Stepwise changes to a minibinder against Helicobacter lumazine-binding protein

The target is a lumazine-binding protein from Helicobacter.

Target sequence: MSKCKNLKRRGFLKTSVKIAGVLAFGSTPNCFASYNKIKGEKMTKISEYEAIIQVIQTYLEGSNQGKSEIVKQAFAKDAIMQGTNKDGSLVSGSIENLYKVLDESGEAKDTKSRIDVLYVDESIASVRVIIENWHGLNFTDLHQLFKSNGKWKIVAKAYHTY

Starting binder sequence: QRQQRQSLAEMRRELQELMQRLQSGDEGIDKDEARRAIKRMLRQLKKNPGSEDQEEQTELQQQAMQLLMQLSQSQ

Modelled complex:
Amino acid sequence: MSKCKNLKRRGFLKTSVKIAGVLAFGSTPNCFASYNKIKGEKMTKISEYEAIIQVIQTYLEGSNQGKSEIVKQAFAKDAIMQGTNKDGSLVSGSIENLYKVLDESGEAKDTKSRIDVLYVDESIASVRVIIENWHGLNFTDLHQLFKSNGKWKIVAKAYHTY
Amino acid sequence: QRQQRQSLAEMRRELQELMQRLQSGDEGIDKDEARRAIKRMLRQLKKNPGSEDQEEQTELQQQAMQLLMQLSQSQ
């Protein structure tokens, strides 16, 4: 399905973002109207799992690089985080607490992780992440995700530090 | 500011002192300065992989990271 260009554009923006975005195409394009229902179409269960895993991978990548600007893309603005440090002390509050840590942690090398999508239904999902050797620490995370406006975001993170 | 590298013993003492102050509820800690000091320690610890004190370096890295996480939570 080819997409007609939108002629009514008040473009301040001529930037390169006109690439076939996320869709967009990572898909299989066609030339006539037979597949125009792709826009707004319900994603398959596998595609939902892949989208959720990508959100978690963005979180892991930004955390490993020590770059909060990457990790912010995975989280809702009002996300919360609760967890335990290795000594048993508690962390509780806004996800901004994670960003403060990342702005000072620097890169973590040789981190290993495992992502297990535990549940997906419509607009909600739960994911477990096992993280080994992030700056010498190990974690198990539980993430709750919510889909809004076609995008999955993490809205709550709970974790245990080993 | 300081361009000289801390020894592992100096790092251990500084981290232990900071842990004790946090556990005792010392509200006089300048958390931003403490976070910056921990950032410098983490950088130094990452530059000496495979040194003869590797077990100690790993333990200090874990302690420094834990303190960073404690210092970075609001209130």
């Amino acid at each position: 399905m080819s997409k007609c260009k939108n002629l009514k554009r008040r473009g301040f923006l001529k930037t390169s973002v006109k690439i076939a975005g996320v869709l967009a195409f990572g898909s299989t394009p066609n030339c006539f109207a037979s597949y125009n229902k792709i826009k707004g179409e319900k994603m398959t269960k596998i595609s939902e799992y892949e989208a959720i895993i990508q959100v978690i991978q963005t979180y892991l990548e930004g955390s490993n690089q020590g770059k909060s600007e990457i990790v912010k893309q995975a989280f809702a603005k009002d996300a919360i985080m609760q967890g335990t440090n290795k000594d048993g002390s508690l962390v509780s509050g806004s996800i901004e607490n994670l960003y403060k840590v990342l702005d000072e942690s620097g890169e973590a090398k040789d981190t290993k992780s495992r992502i297990d999508v535990l549940y997906v239904d419509e607009s909600i999902a739960s994911v477990r992440v096992i993280i080994e050797n992030w700056h010498g620490l190990n974690f198990t995370d539980l993430h709750q995700l919510f889909k809004s406006n076609g995008k999955w975001k993490i809205v709550a993170k709970a974790y245990h530090t080993y | 500011q300081r361009q000289q590298r801390q020894s592992l013993a100096e790092m251990r003492r500084e981290l232990q002192e900071l842990m004790q102050r946090l556990q005792s509820g010392d509200e006089g800690i300048d958390k931003d300065e403490a976070r910056r000091a921990i950032k410098r320690m983490l950088r130094q610890l990452k530059k000496n992989p495979g040194s003869e004190d590797q077990e100690e370096q790993t333990e200090l890295q874990q302690q420094a990271m834990q303190l960073l996480m404690q210092l970075s939570q609001s209130q």

Every structure and binding outcome described here is a computational prediction rather than a measurement.

The first design applies M65->G/Q73->E to the starting binder. In helix 3, M65 lies against target S105, W134, H135 and L137, while Q73, in the following loop, touches target V91 and hydrogen-bonds to the L90 backbone. Predicted affinity falls sharply, and no reliable binding geometry emerges. Glycine plausibly removes packing and loosens the helix, but either change could be responsible. The starting binder remains the parent, the best design so far, on which changes are made.

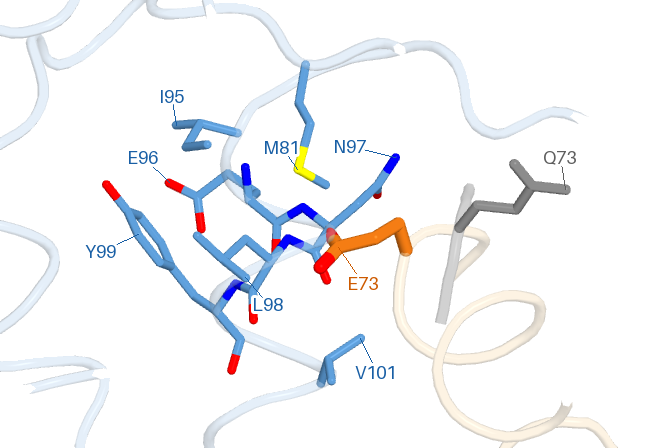
Q73->E overlaid on the parent's pose near target M81, N97 and V101, with the old side chain gray, the new one orange and target residues blue. Each close-up shows one of several predicted models, with close polar atoms joined by dashes; only those that persist from model to model count as bonds in the text.

Q62->E/Q70->R alters helix 3, where Q62 contacts target G136 and L137, and Q70 hydrogen-bonds to target D87 and S89. Predicted affinity is essentially unchanged, so the parent stays. E62 and R70 form salt bridges with target K86 and D87, respectively, perhaps only offsetting the lost hydrogen bonds.

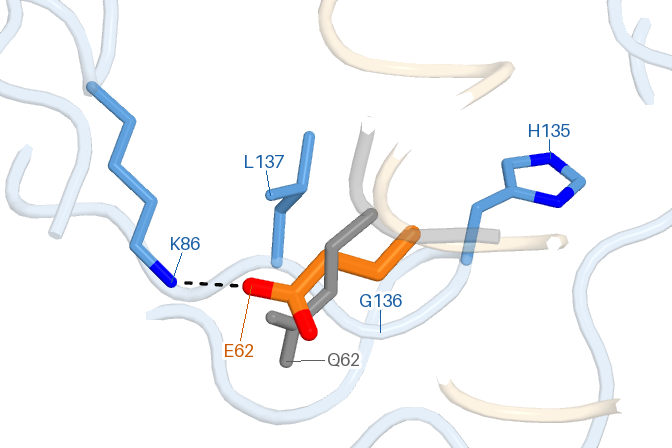
Q62->E beside target K86, G136 and L137.

S74->D replaces a binder loop residue whose backbone hydrogen-bonds to target N97. Predicted affinity rises, and this design becomes the parent. D74 forms a salt bridge with target K100. Charge pairing may be one way, though not necessarily the only one, to steady the binder's tail.

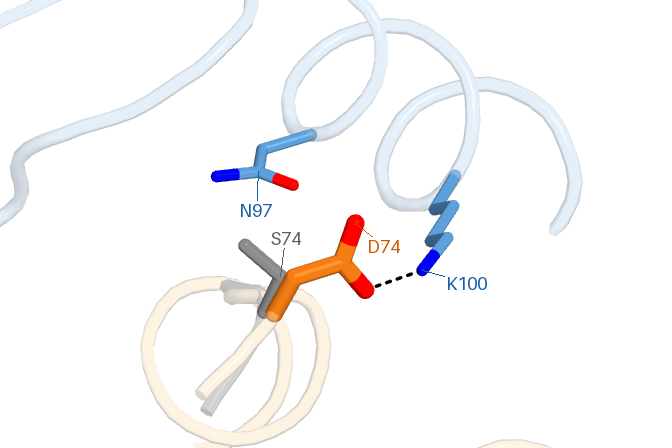
S74->D with target N97 and K100.

M69->F changes a helix 3 residue that rests on target V101. The result is a large rise in predicted affinity, and F69 is carried forward. It retains V101 and reaches target W134, while binder Q66 moves toward target N85 and D87. The rigid aromatic ring probably fills this hydrophobic patch better than flexible methionine.

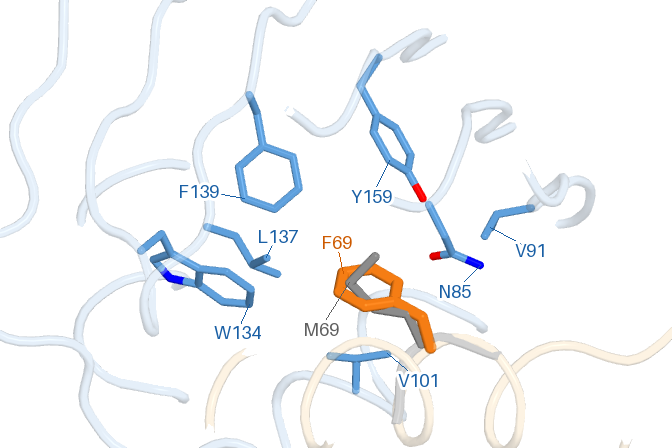
M69->F among target V91, V101, W134 and F139.

In L42->F/S72->A, the helix 2 leucine only grazes target E104 and S105, and the helix 3 serine touches target K100. Predicted affinity falls steeply, and the pair is dropped. F42 meets target S105 and H135, A72 adds target N97, and binder K46 loses its hydrogen bond to H135. Crowding by the ring is possible, although this design cannot separate the changes.

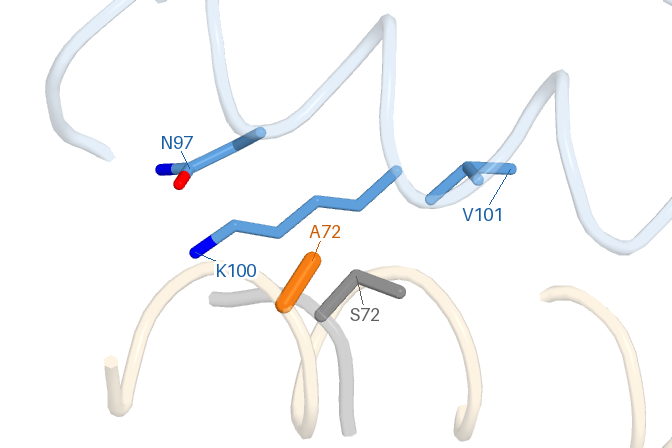
S72->A near target N97, K100 and V101.

M65->Q puts an amide in place of the methionine lying across target S105, W134, H135 and L137. Predicted affinity falls far below the parent's. Q65 keeps only H135 and L137, the binder shifts, and its K46 loses its hydrogen bonds to the target. A polar group appears poorly suited to the surface around W134.

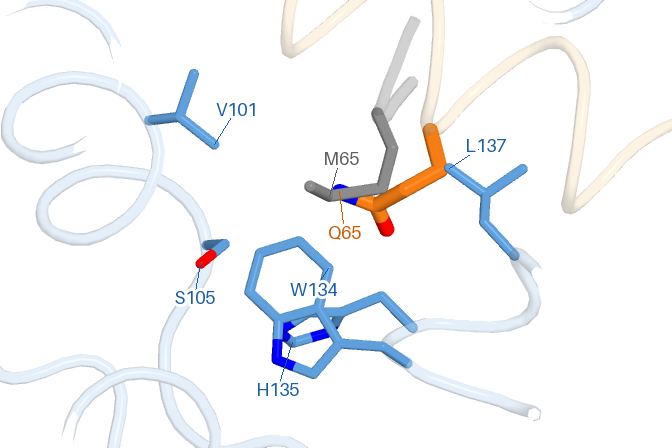
M65->Q with target S105, W134, H135 and L137.

E33->R/S72->A combines a helix 2 position lacking stable target contact with the serine that touches target K100. Predicted affinity rises, and both changes enter the parent. R33 makes no lasting contact either, while A72 sits against target N97 and K100. Alanine may help through its close fit and helical preference, and arginine through overall charge, but neither is tested alone.

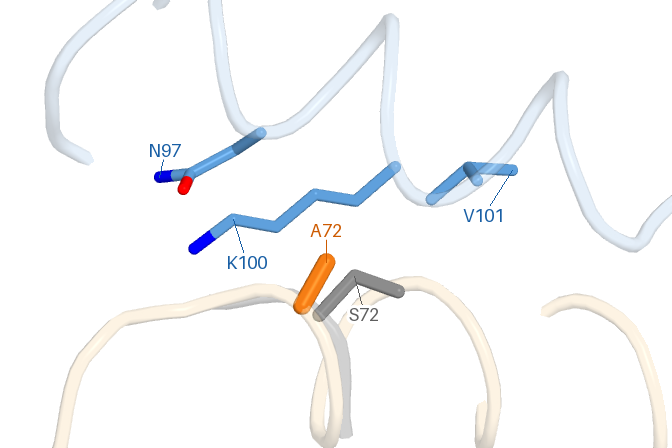
S72->A shown with target N97, K100 and V101.

L42->F/Q66->E replaces the leucine, now touching target S105, and a helix 3 glutamine that contacts target N85 and hydrogen-bonds to D87. A large fall in predicted affinity follows. F42 adds target H135, which again loses its bond to binder K46. E66 trades the D87 bond for one to the target K86 backbone. Added bulk and added negative charge could both contribute.

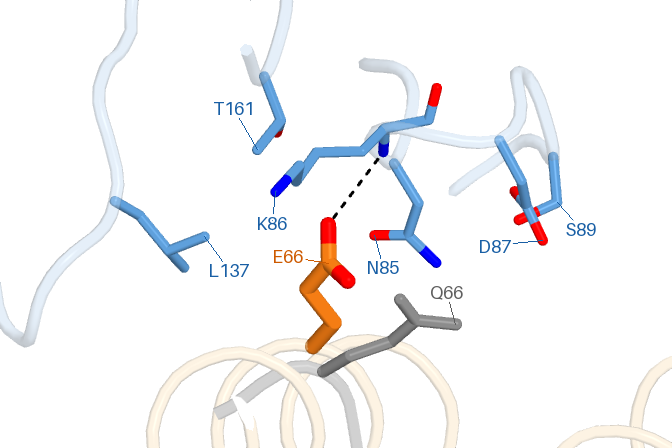
Q66->E near target N85, K86, D87 and L137.

The next design is K46->R/D74->P. In helix 2, K46 hydrogen-bonds to target H135 and the backbone of S105 and E107, while binder D74 pairs with target K100. Predicted affinity holds about level, and neither change is kept. R46 retains the S105 bond and touches target G106, while P74 only brushes target N97. The lost bonds leave this result unexplained, though proline might compensate by stiffening the tail.

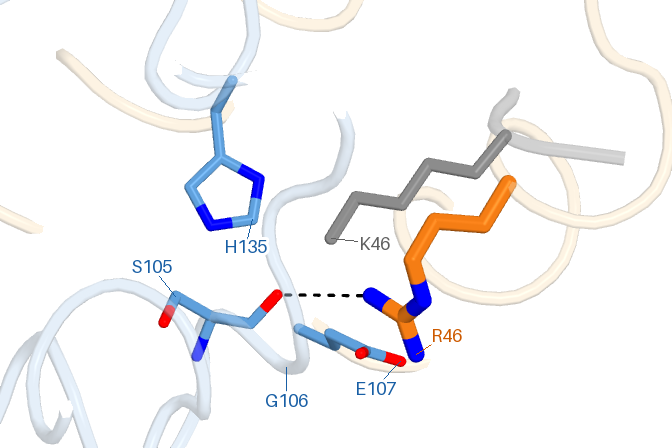
K46->R with target S105, G106, E107 and H135.

R36->A/L42->F alters helix 2, where R36 has no persistent target contact and L42 touches target S105. Predicted affinity falls markedly. A36 remains unengaged, and F42 moves onto target H135. Binder K46 loses H135 and binder M65 loses S105, which suggests a disturbance around the ring without excluding a role for A36.

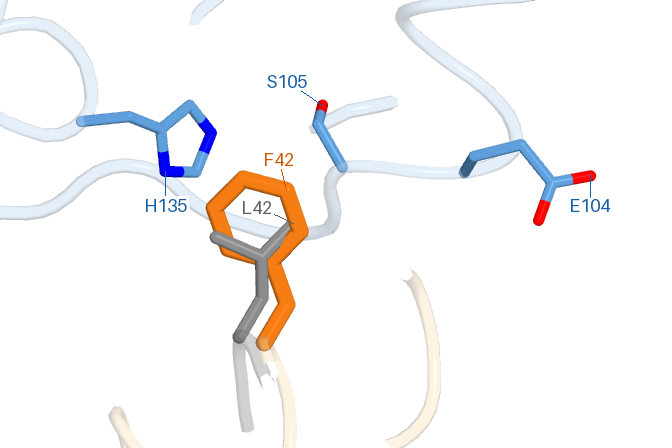
L42->F beside target E104, S105 and H135.

M19->R changes a helix 1 residue with no regular partner on the target. There is little movement in predicted affinity, and the parent is retained. R19 also finds no partner, as expected for a position outside the interface.

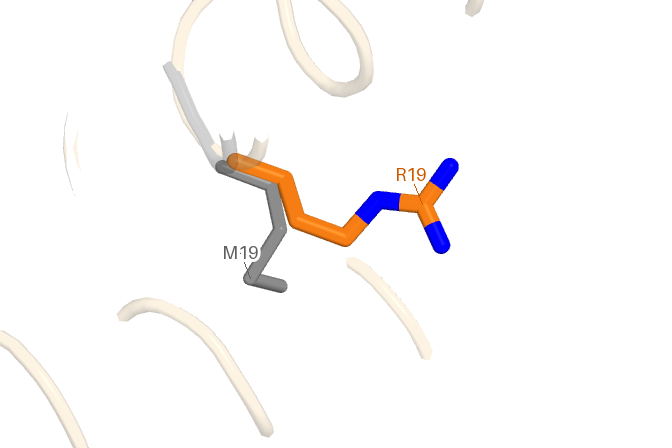
M19->R, with no target residue close enough to draw.

L42->F alone replaces the leucine resting on target S105. Predicted affinity falls sharply, so this change suffices for a large loss. F42 gains target H135, but binder K46 loses its bond there, and binder M65 and L68 both lose S105. The ring seems to make room for itself at the expense of its neighbors' packing.

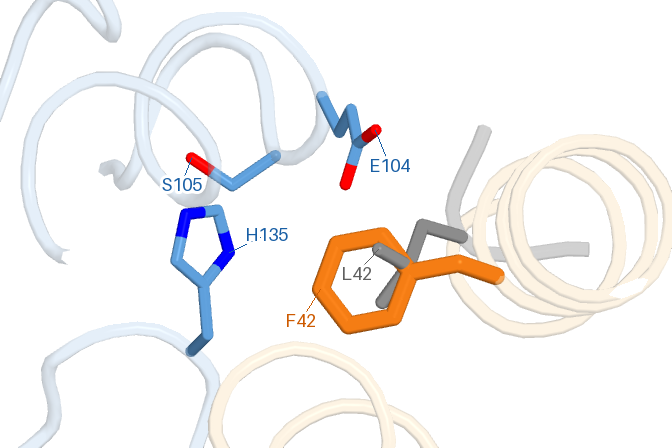
L42->F as a single change, near target E104, S105 and H135.

Q66->E by itself puts an acid in place of the amide that touches target N85 and hydrogen-bonds to D87. Predicted affinity falls. E66 keeps N85 and bonds to the target K86 backbone, but its charge lies close to D87. Replacing a hydrogen-bond donor with a like charge probably accounts for the loss.

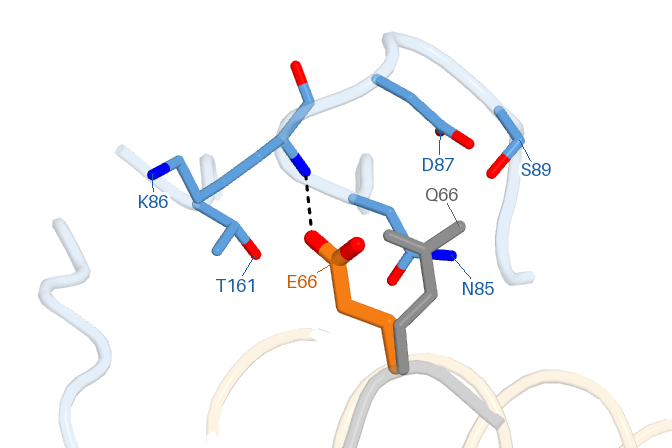
Q66->E beside target N85, K86, D87 and S89.

Q61->R lengthens a helix 3 side chain that only skims target H135 and G136. Relative to the parent, predicted affinity falls. R61 settles against H135, while binder K46 loses its bonds to target S105, E107 and H135. The arginine may displace the lysine through bulk or charge repulsion.

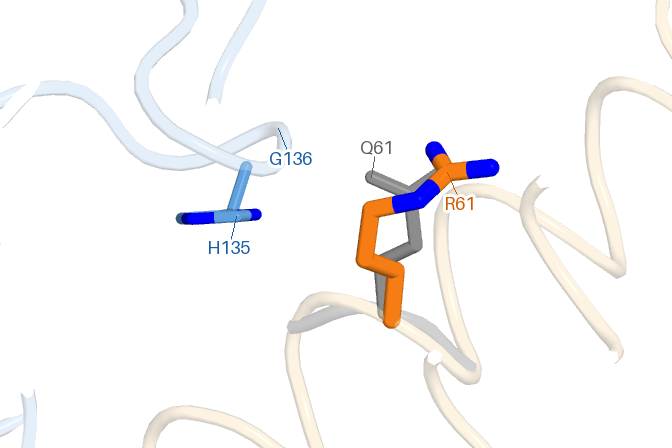
Q61->R with target H135 and G136.

Q62->L replaces a helix 3 glutamine that lies against target G136 and L137 and hydrogen-bonds to K86 and the G136 backbone. Predicted affinity falls by a wide margin. L62 preserves the packing but cannot form these bonds. Since glutamate, which also engages K86, is tolerated in an earlier pair, the position appears to need a polar side chain.

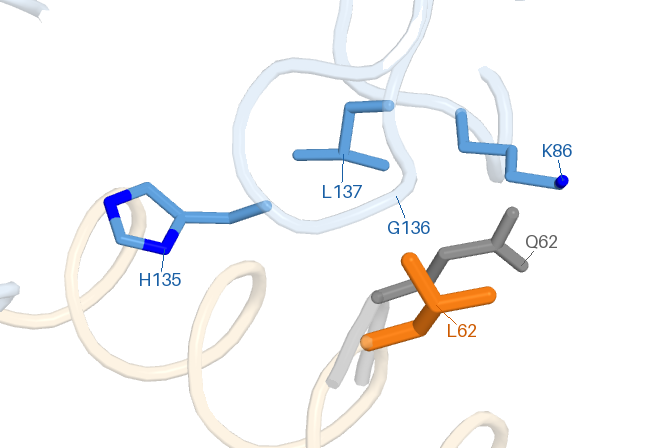
Q62->L near target K86, G136 and L137.

A72->M enlarges the helix 3 residue sitting against target N97 and K100. This brings a steep fall in predicted affinity. M72 contacts target K100 and V101, while binder L68 loses V101 and binder Q62 loses its bond to target K86. The longer side chain probably disturbs how the helix seats.

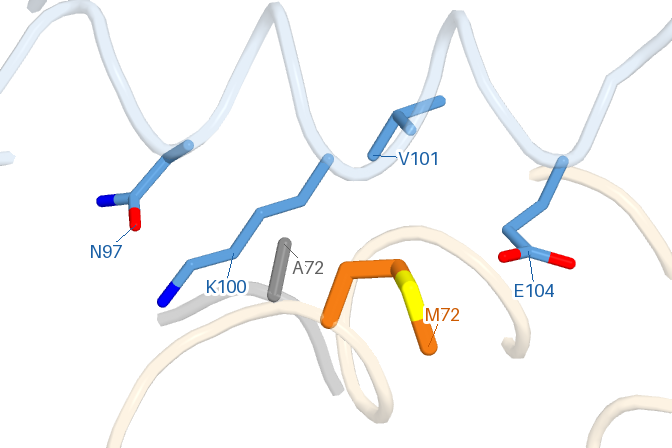
A72->M among target N97, K100, V101 and E104.

L42->F/K46->R changes both the leucine on target S105 and the lysine bonded to target S105, E107 and H135. Predicted affinity falls greatly. F42 again reaches H135, and binder M65 loses S105. R46 touches target G106 and E107 but bonds only to S105, so arginine apparently cannot make up for the ring's crowding.

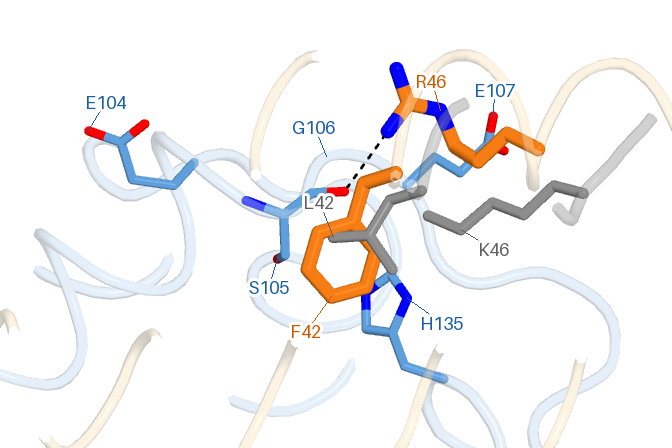
L42->F/K46->R with target S105, G106, E107 and H135.

The best design overall carries E33->R/M69->F/S72->A/S74->D. Its predicted affinity is far above the starting binder's, and its interface is modelled with confidence.

Final binder sequence: QRQQRQSLAEMRRELQELMQRLQSGDEGIDKDRARRAIKRMLRQLKKNPGSEDQEEQTELQQQAMQLLFQLAQDQ

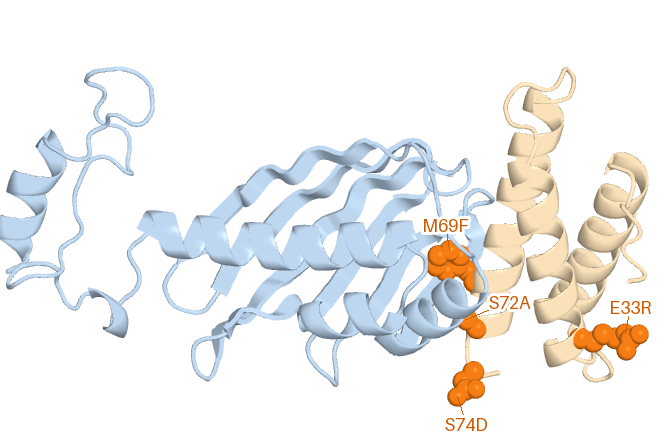
The final complex, with the target pale blue, the binder pale orange and side chains that differ from the start as orange spheres.

The predictions favor a hydrophobic center on binder helix 3, where M65, L68 and an aromatic F69 together cover target V101, S105, W134 and L137. Beside it, they favor a polar residue at binder position 62 for target K86, a neutral amide at 66 for target D87, and a small side chain at 72. In the binder's tail, aspartate at 74 pairs with target K100 and is preferred to serine, although proline is tolerated alongside R46. On helix 2, leucine at 42 and a basic residue at 46 suit the target surface around S105.

The binder changes to avoid, according to the predictions, are phenylalanine at 42, methionine at 72, arginine at 61, leucine at 62, glutamate at 66 and loss of the hydrophobic side chain at 65. Several of these gain a contact of their own while costing neighboring residues theirs.